# Minibinder mutants against Nitratifractor dihydroneopterin aldolase

The target is dihydroneopterin aldolase from Nitratifractor.

Target sequence: MKIEIREFRLEAIIGILPEERHTPQALIVDLEAEYSYAAQGFLDYAQLCELIRHILLEGKFSLLEEALLVLKERIFENYPHIDYLFLRLSKPDILSDCRVAVSESWSSVTSAHSEGSEI

Starting binder: GLNFRYEADKDMSLEELEAEAKEKIKEYFPNAEIRFDGYRDLGDNRFSFYGKLRDKDTGKFFFFIAFVDKYDDYTEVNVMIYKSPYDDWDDSQ

Co-folded model of the target and the binder:
Amino acid sequence: MKIEIREFRLEAIIGILPEERHTPQALIVDLEAEYSYAAQGFLDYAQLCELIRHILLEGKFSLLEEALLVLKERIFENYPHIDYLFLRLSKPDILSDCRVAVSESWSSVTSAHSEGSEI
Amino acid sequence: GLNFRYEADKDMSLEELEAEAKEKIKEYFPNAEIRFDGYRDLGDNRFSFYGKLRDKDTGKFFFFIAFVDKYDDYTEVNVMIYKSPYDDWDDSQ
């Protein structure tokens, strides 16, 4: 089963520029998640959106890459039945001529090993 | 991070839900200093409330958010706690 969150707009403190540290700017989140519907049922997308908002508003991140990795970590931690995640964070207003974004995807990797055998 | 959930009485106010969440958080952080920062109405008998805590044992700060779902005969609360990148109450850069 796949869920898509598109054009999730919020205002956040994000970036390294002096004006960015004190003035919220538009930030757009796009997400795709694949999950086991048979094991979990539906994914609570309203809760997921609220978690994303809280992380981005409270985190006041310097780098989009940093924000992306923190979101990834918190989402997999709180939704362990997600086995694929795509995230994109966009600053639509930072440049006059283009939209700047950072994106990455991750898959859940199953490694079969004894945790005590390699220490 | 940490997450946990519990059932609350269906008739609890926001203040009562916050007080109960504080006690539940203290089961994991016995010496926590806890501040509630606000709430957001999500519609459909759903809302969130959130804040910060300081673990006095380590000096570390955490964010928390609680998701509240009100059903006819009970309320479900799901609490998520994650480390703050900041080492004070004001994360003003």

All structures and binding outcomes here are computed, and none has been measured.

## 1. R5K/F63Y

R5K/F63Y is predicted to weaken binding relative to the starting design, which remains the parent. Binder position 5 has no lasting target contact as Arg or Lys. On strand 4, Tyr63 rests against target Glu58 as Phe63 did and adds a hydrogen bond to its backbone. However, binder Lys52 loses its salt bridge to that glutamate, which may outweigh the gain. Neither swap is tested alone.

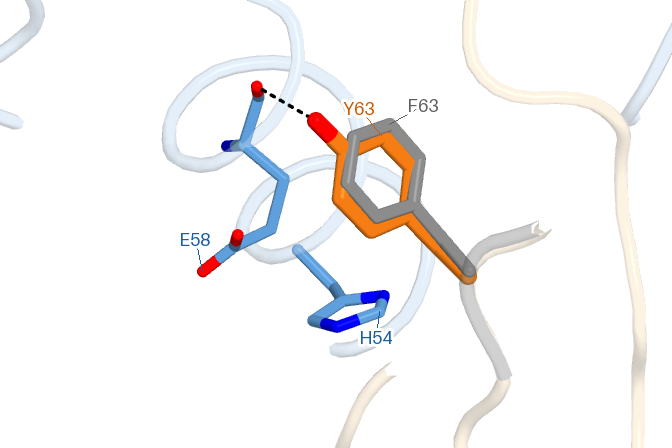
F63Y beside target His54 and Glu58, with the old side chain gray, the new one orange and target residues blue. Each close-up shows one of several predicted models, with close polar atoms joined by dashes; the text counts only contacts that most of the models share.

## 2. M80E

M80E is predicted to destabilize the complex severely and is dropped. In the parent, Met80 on strand 5 lies against target Gln47, Leu51 and Asn78. The mutant cannot be placed reliably on the target, so its contacts are unknown. Burying a carboxylate beside a leucine is a plausible cause.

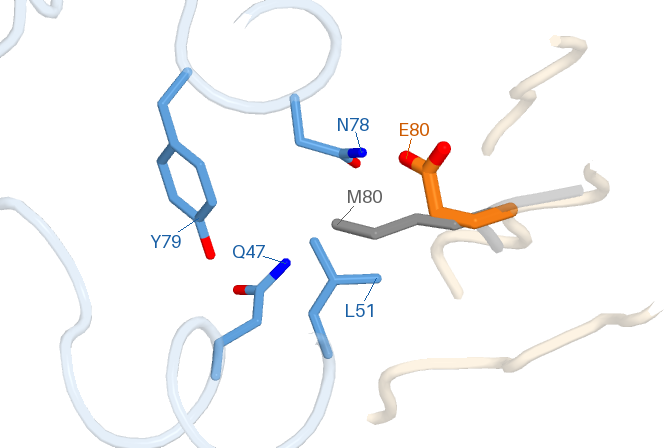
M80E with target Gln47, Leu51, Asn78 and Tyr79.

## 3. R46K

Predicted affinity is lower with R46K, so the parent stands. Lys46 on strand 3 keeps the salt bridge that Arg46 makes with target Asp44, and binder Asn78 gains a hydrogen bond to target Gln47. These contacts do not explain the decline.

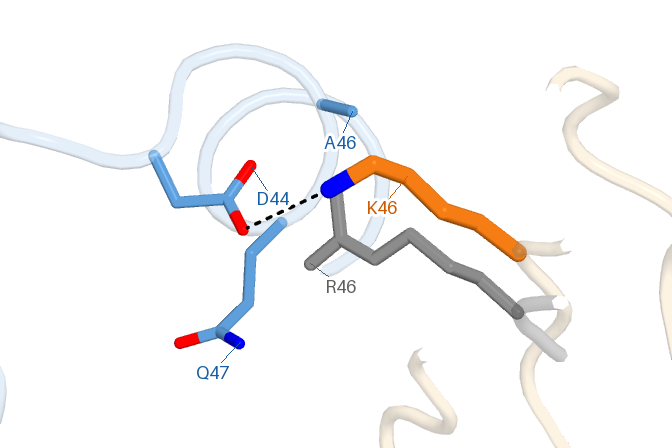
R46K with target Asp44, Ala46 and Gln47.

## 4. M80I/S92N

M80I/S92N is predicted to strengthen binding greatly and becomes the parent. Ile80 retains methionine's contacts with target Leu51 and Asn78 but leaves target Gln47, which now hydrogen-bonds to binder Asn78. In the binder's tail, Ser92 only grazes target Lys60, and Asn92 makes no persistent contact. A compact hydrophobic residue may suit Leu51 while leaving room for the neighboring polar pair, although the two swaps are not separated.

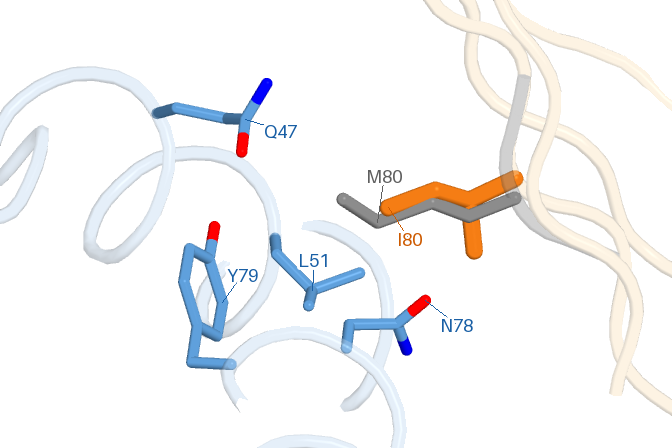
M80I with target Gln47, Leu51, Asn78 and Tyr79.

## 5. I65L

With I65L, predicted affinity is much lower, and the swap is discarded. Ile65 on strand 4 sits against target His54, whereas Leu65 also reaches Glu50 and Leu51. Meanwhile, binder Phe67 loses target Leu51, and binder Tyr86 and Asp91 give up contacts with target Lys60. Leucine's different branching seems to win contacts at the expense of other binder residues.

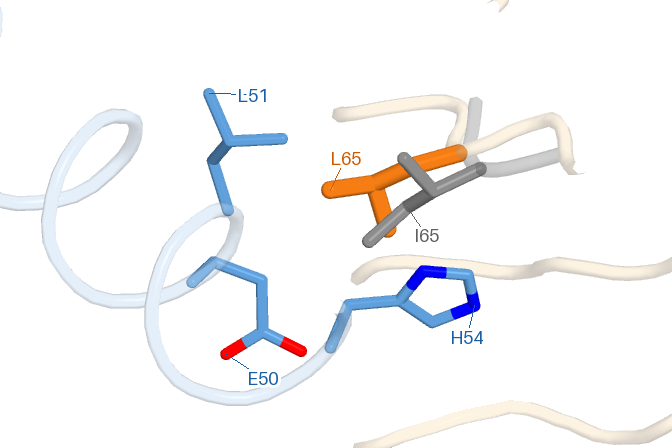
I65L with target Glu50, Leu51 and His54.

## 6. T58S

T58S leaves predicted affinity essentially unchanged, and the parent is retained. Neither threonine nor serine in this binder loop engages the target, so removing a methyl group has little to disturb.

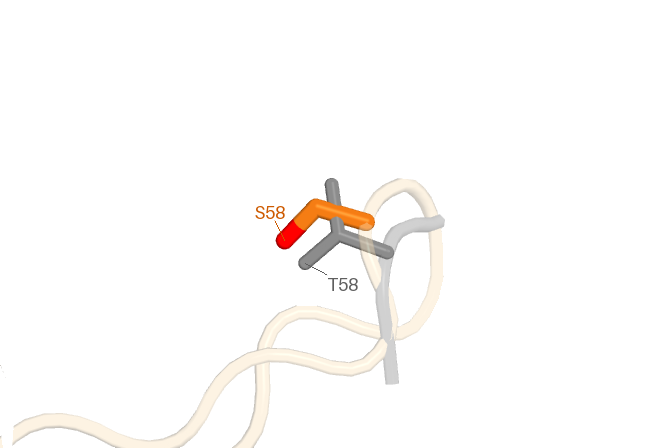
T58S, with no target residue near enough to draw.

## 7. K56P/K83E

Predicted binding is about the same for K56P/K83E, which is not adopted. Binder loop position 56 stays clear of the target, and position 83 only brushes target Arg74 with either charge, so the glutamate forms no salt bridge. The backbone of binder Gly1 loses its hydrogen bond to target Glu77 at no evident net cost.

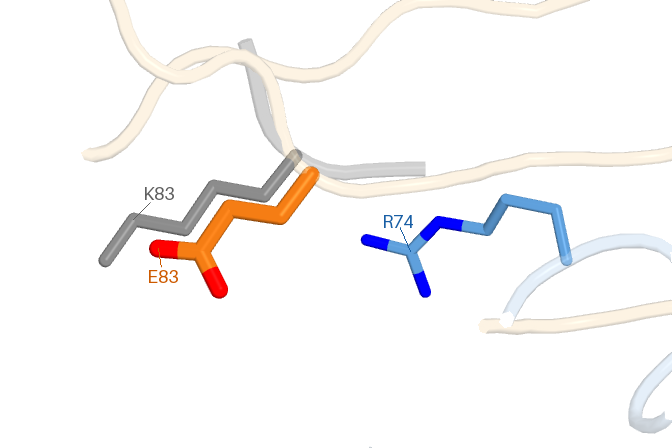
K83E with target Arg74.

## 8. D41P

D41P has no appreciable effect on predicted affinity, and the parent stays. Position 41 on binder strand 2 does not hold the target as Asp or Pro. Contact with target Glu50 grows at binder Arg40 and fades at binder Ser48, apparently an even trade.

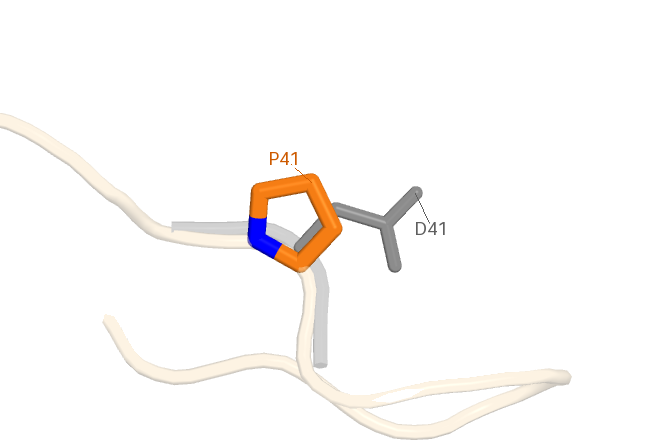
D41P, with no target residue in drawing range.

## 9. S48L/S84P

S48L/S84P is predicted to weaken binding sharply and is set aside. On strand 3, Ser48 hydrogen-bonds to target Glu50. Leu48 still touches that glutamate but offers its charge only hydrocarbon. In the loop after strand 5, Pro84 makes a backbone hydrogen bond to target Arg74 that Ser84 lacks, and binder Pro85 meets target Gly59 and Phe61 as binder Tyr86 leaves Gly59 and Lys60. This mutant alone cannot apportion the loss between its swaps.

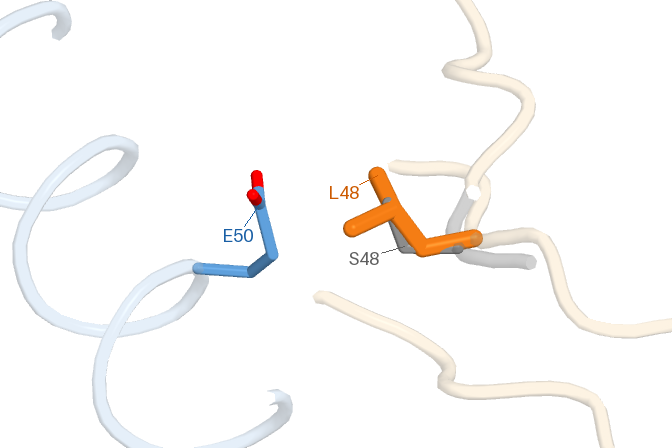
S48L with target Glu50.

## 10. S84P

S84P alone is predicted to stabilize the complex and is carried forward as the parent. Like serine, Pro84 has no sustained target contact here, but its neighbors rearrange. Binder Pro85 settles against target Gly59 and Phe61. Binder Tyr86 exchanges target Gly59 and Lys60 for Phe61, Ser62 and Glu66, and binder Ile65 gains target Glu50.

Proline restricts the backbone and may hold this loop in a favorable shape. The result also points to S48L as the damaging swap in mutant 9.

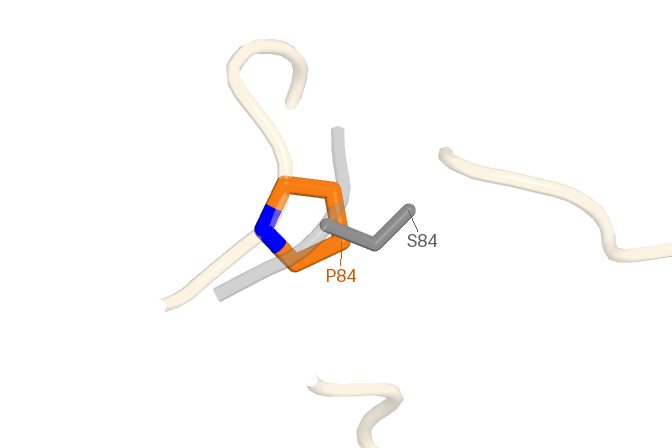
S84P, with no target residue close enough to show.

## 11. L42T/Y86F

Predicted affinity is lower for L42T/Y86F, and neither swap is kept. Thr42 on strand 2 touches target Glu50 as Leu42 does, but binder Ser48 and Ile65 lose their hold on it. The parent's Tyr86 lies against target Phe61 and Glu66 and hydrogen-bonds to Glu66 and the Ser62 backbone. Phe86, lacking the hydroxyl, merely skims target Gly59. Either disruption could account for the decline.

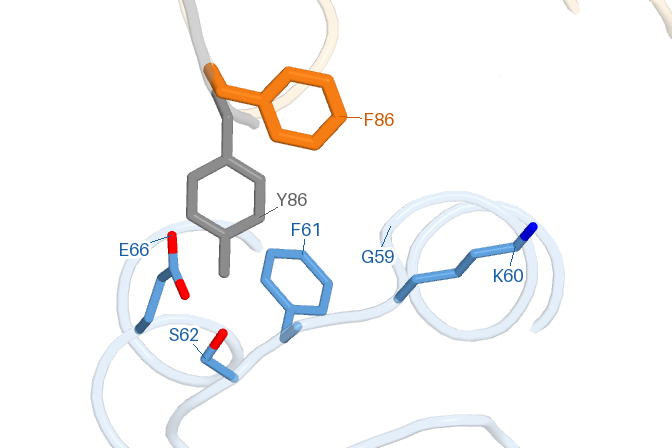
Y86F with target Gly59, Lys60, Phe61, Ser62 and Glu66.

## 12. Y86K

Y86K is predicted to destabilize the complex strongly, so Tyr86 stays. Lys86 makes only glancing contact with target Lys60 and does not pair with target Glu66, despite their opposite charges. Together with the previous mutant, this suggests that the site favors both a ring beside target Phe61 and a hydroxyl for hydrogen bonding.

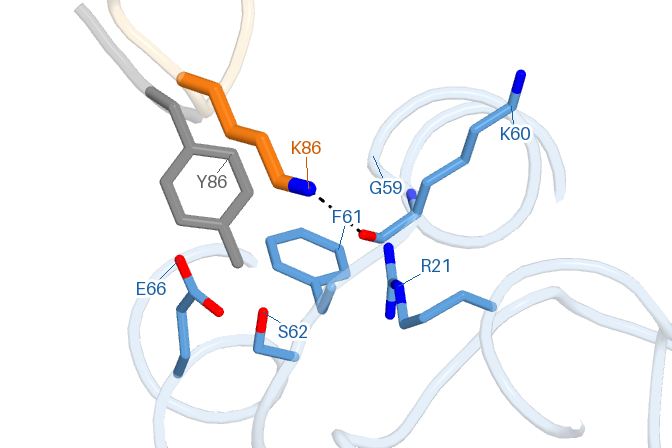
Y86K with target Arg21, Gly59, Lys60, Phe61, Ser62 and Glu66.

## 13. I80H

Predicted affinity is far lower with I80H, and the parent is unchanged. His80 hydrogen-bonds to target Asn78 but gives up isoleucine's contact with target Leu51. Target Gln47 also switches partners, from binder Asn78 to binder Asp69. As with Glu80, a polar side chain appears poorly suited to covering Leu51.

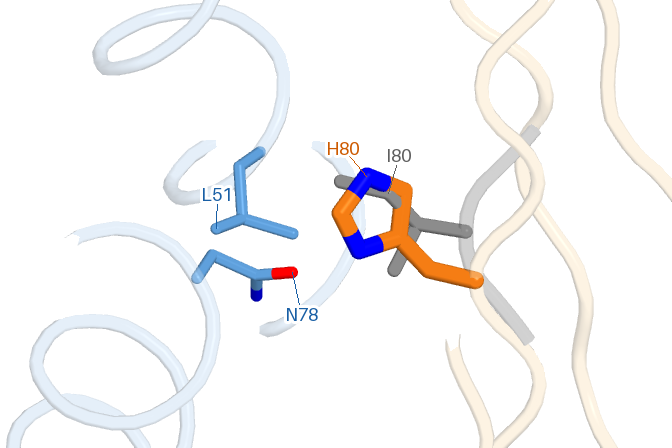
I80H with target Leu51 and Asn78.

## 14. Y82F

Y82F is predicted to weaken binding substantially and is not retained. Tyr82 on strand 5 nestles among target His54, Ile55 and Arg74 and hydrogen-bonds to the histidine. Phe82 keeps Ile55 and Arg74 but loses His54 entirely. Binder Ile80 also parts from target Leu51, and binder Asn78 from target Gln47, suggesting that the hydroxyl helps seat the whole strand.

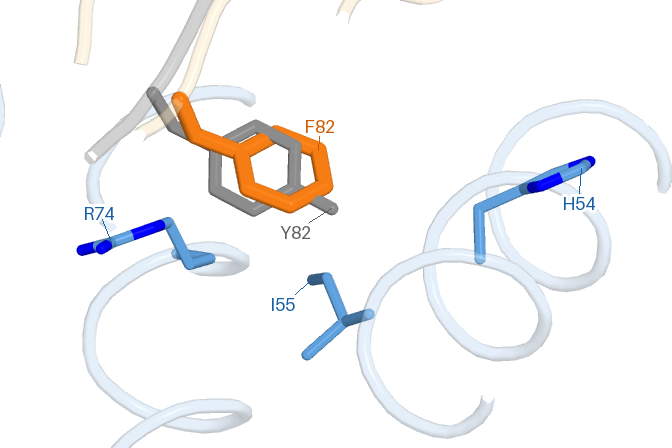
Y82F with target His54, Ile55 and Arg74.

## 15. N78T

The binder swap N78T is predicted to destabilize the complex, so the parent is kept. Asn78 on strand 5 hydrogen-bonds to target Gln47, which the shorter Thr78 scarcely reaches. New contacts from binder Ile81 to target Ile119 and from the binder Lys83 backbone to target Arg74 apparently do not compensate.

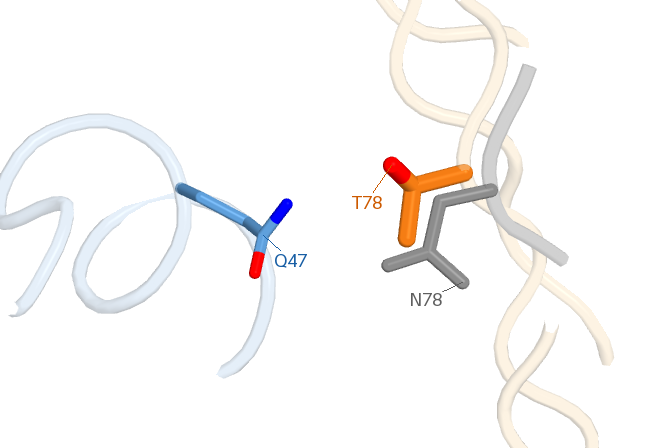
Binder swap N78T with target Gln47.

## 16. I65A

With I65A, predicted affinity is markedly lower, and Ile65 remains. Isoleucine covers target Glu50 and His54, whereas alanine hardly meets Glu50. The binder shifts: its Phe63 moves onto target His54 and Ile55, its Leu42 and Ser48 lose contacts with target Glu50, and its Asn3 releases target Asn78. Since leucine also fares poorly, both the bulk and the branching of isoleucine seem to matter.

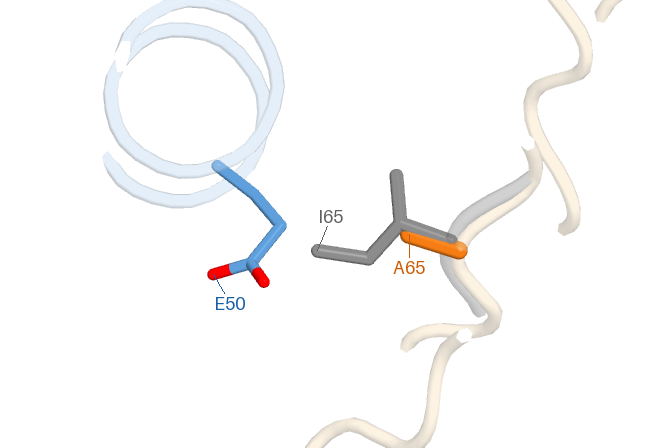
I65A with target Glu50, the old binder being overlaid on the new pose.

## 17. R40W

R40W is predicted to weaken binding by a wide margin and is rejected. Arg40 on strand 2 forms a salt bridge with target Glu50 while lying against the similarly charged target Arg53. Trp40 spreads over target Arg53, His54 and Leu57 but forfeits the bridge. Binder Asn3 also loses target Asn78, and binder Tyr86 loses target Phe61. The charge pair is probably worth more than the added hydrophobic surface.

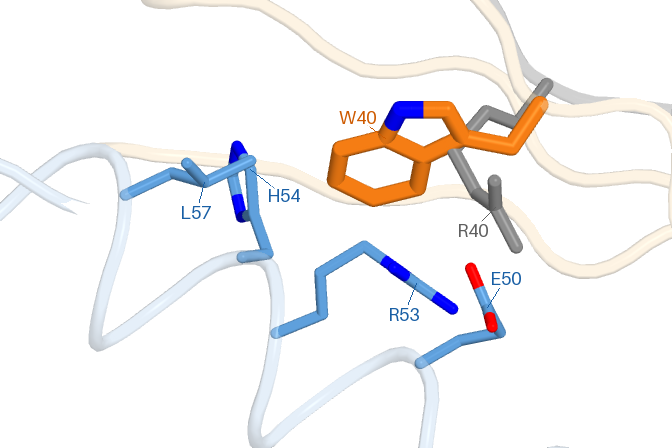
R40W with target Glu50, Arg53, His54 and Leu57.

## Final design and target preferences

The best design is mutant 10, which carries M80I/S84P/S92N. Its interface is modelled with confidence, and its predicted affinity is much higher than that of the starting binder.

Final binder: GLNFRYEADKDMSLEELEAEAKEKIKEYFPNAEIRFDGYRDLGDNRFSFYGKLRDKDTGKFFFFIAFVDKYDDYTEVNVIIYKPPYDDWDDNQ

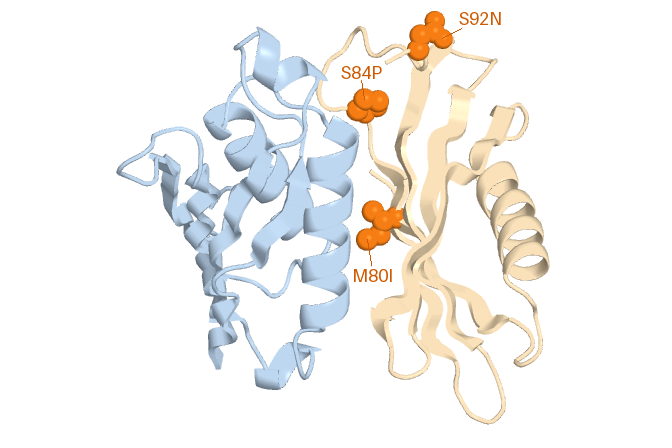
The final complex, with the target pale blue, the binder pale orange and side chains that differ from the start as orange spheres.

The predictions favor a binder sheet that lays closely fitted hydrophobic residues on the target's helices. Binder Ile65 covers target Glu50 and His54, while binder Ile80 and Phe67 cover target Leu51, although Phe67 is never varied. Around them, the favored polar partners are binder Arg40 and Ser48 for target Glu50, binder Tyr82 for target His54, binder Asn78 for target Gln47, and binder Arg46, in preference to lysine, for target Asp44. In the loop after strand 5, Pro84 appears to position Pro85 and Tyr86 against target Phe61, with the tyrosine also bonding to target Ser62 and Glu66.

The predictions disfavor polar or charged residues at binder position 80, reshaping or shrinking Ile65, removing the hydroxyl of Tyr82, replacing Tyr86, and giving target Glu50 hydrophobic neighbors in place of its polar partners. The swaps tried at binder positions 41, 56, 58 and 83, which have little or no side-chain contact with the target, bring no predicted benefit.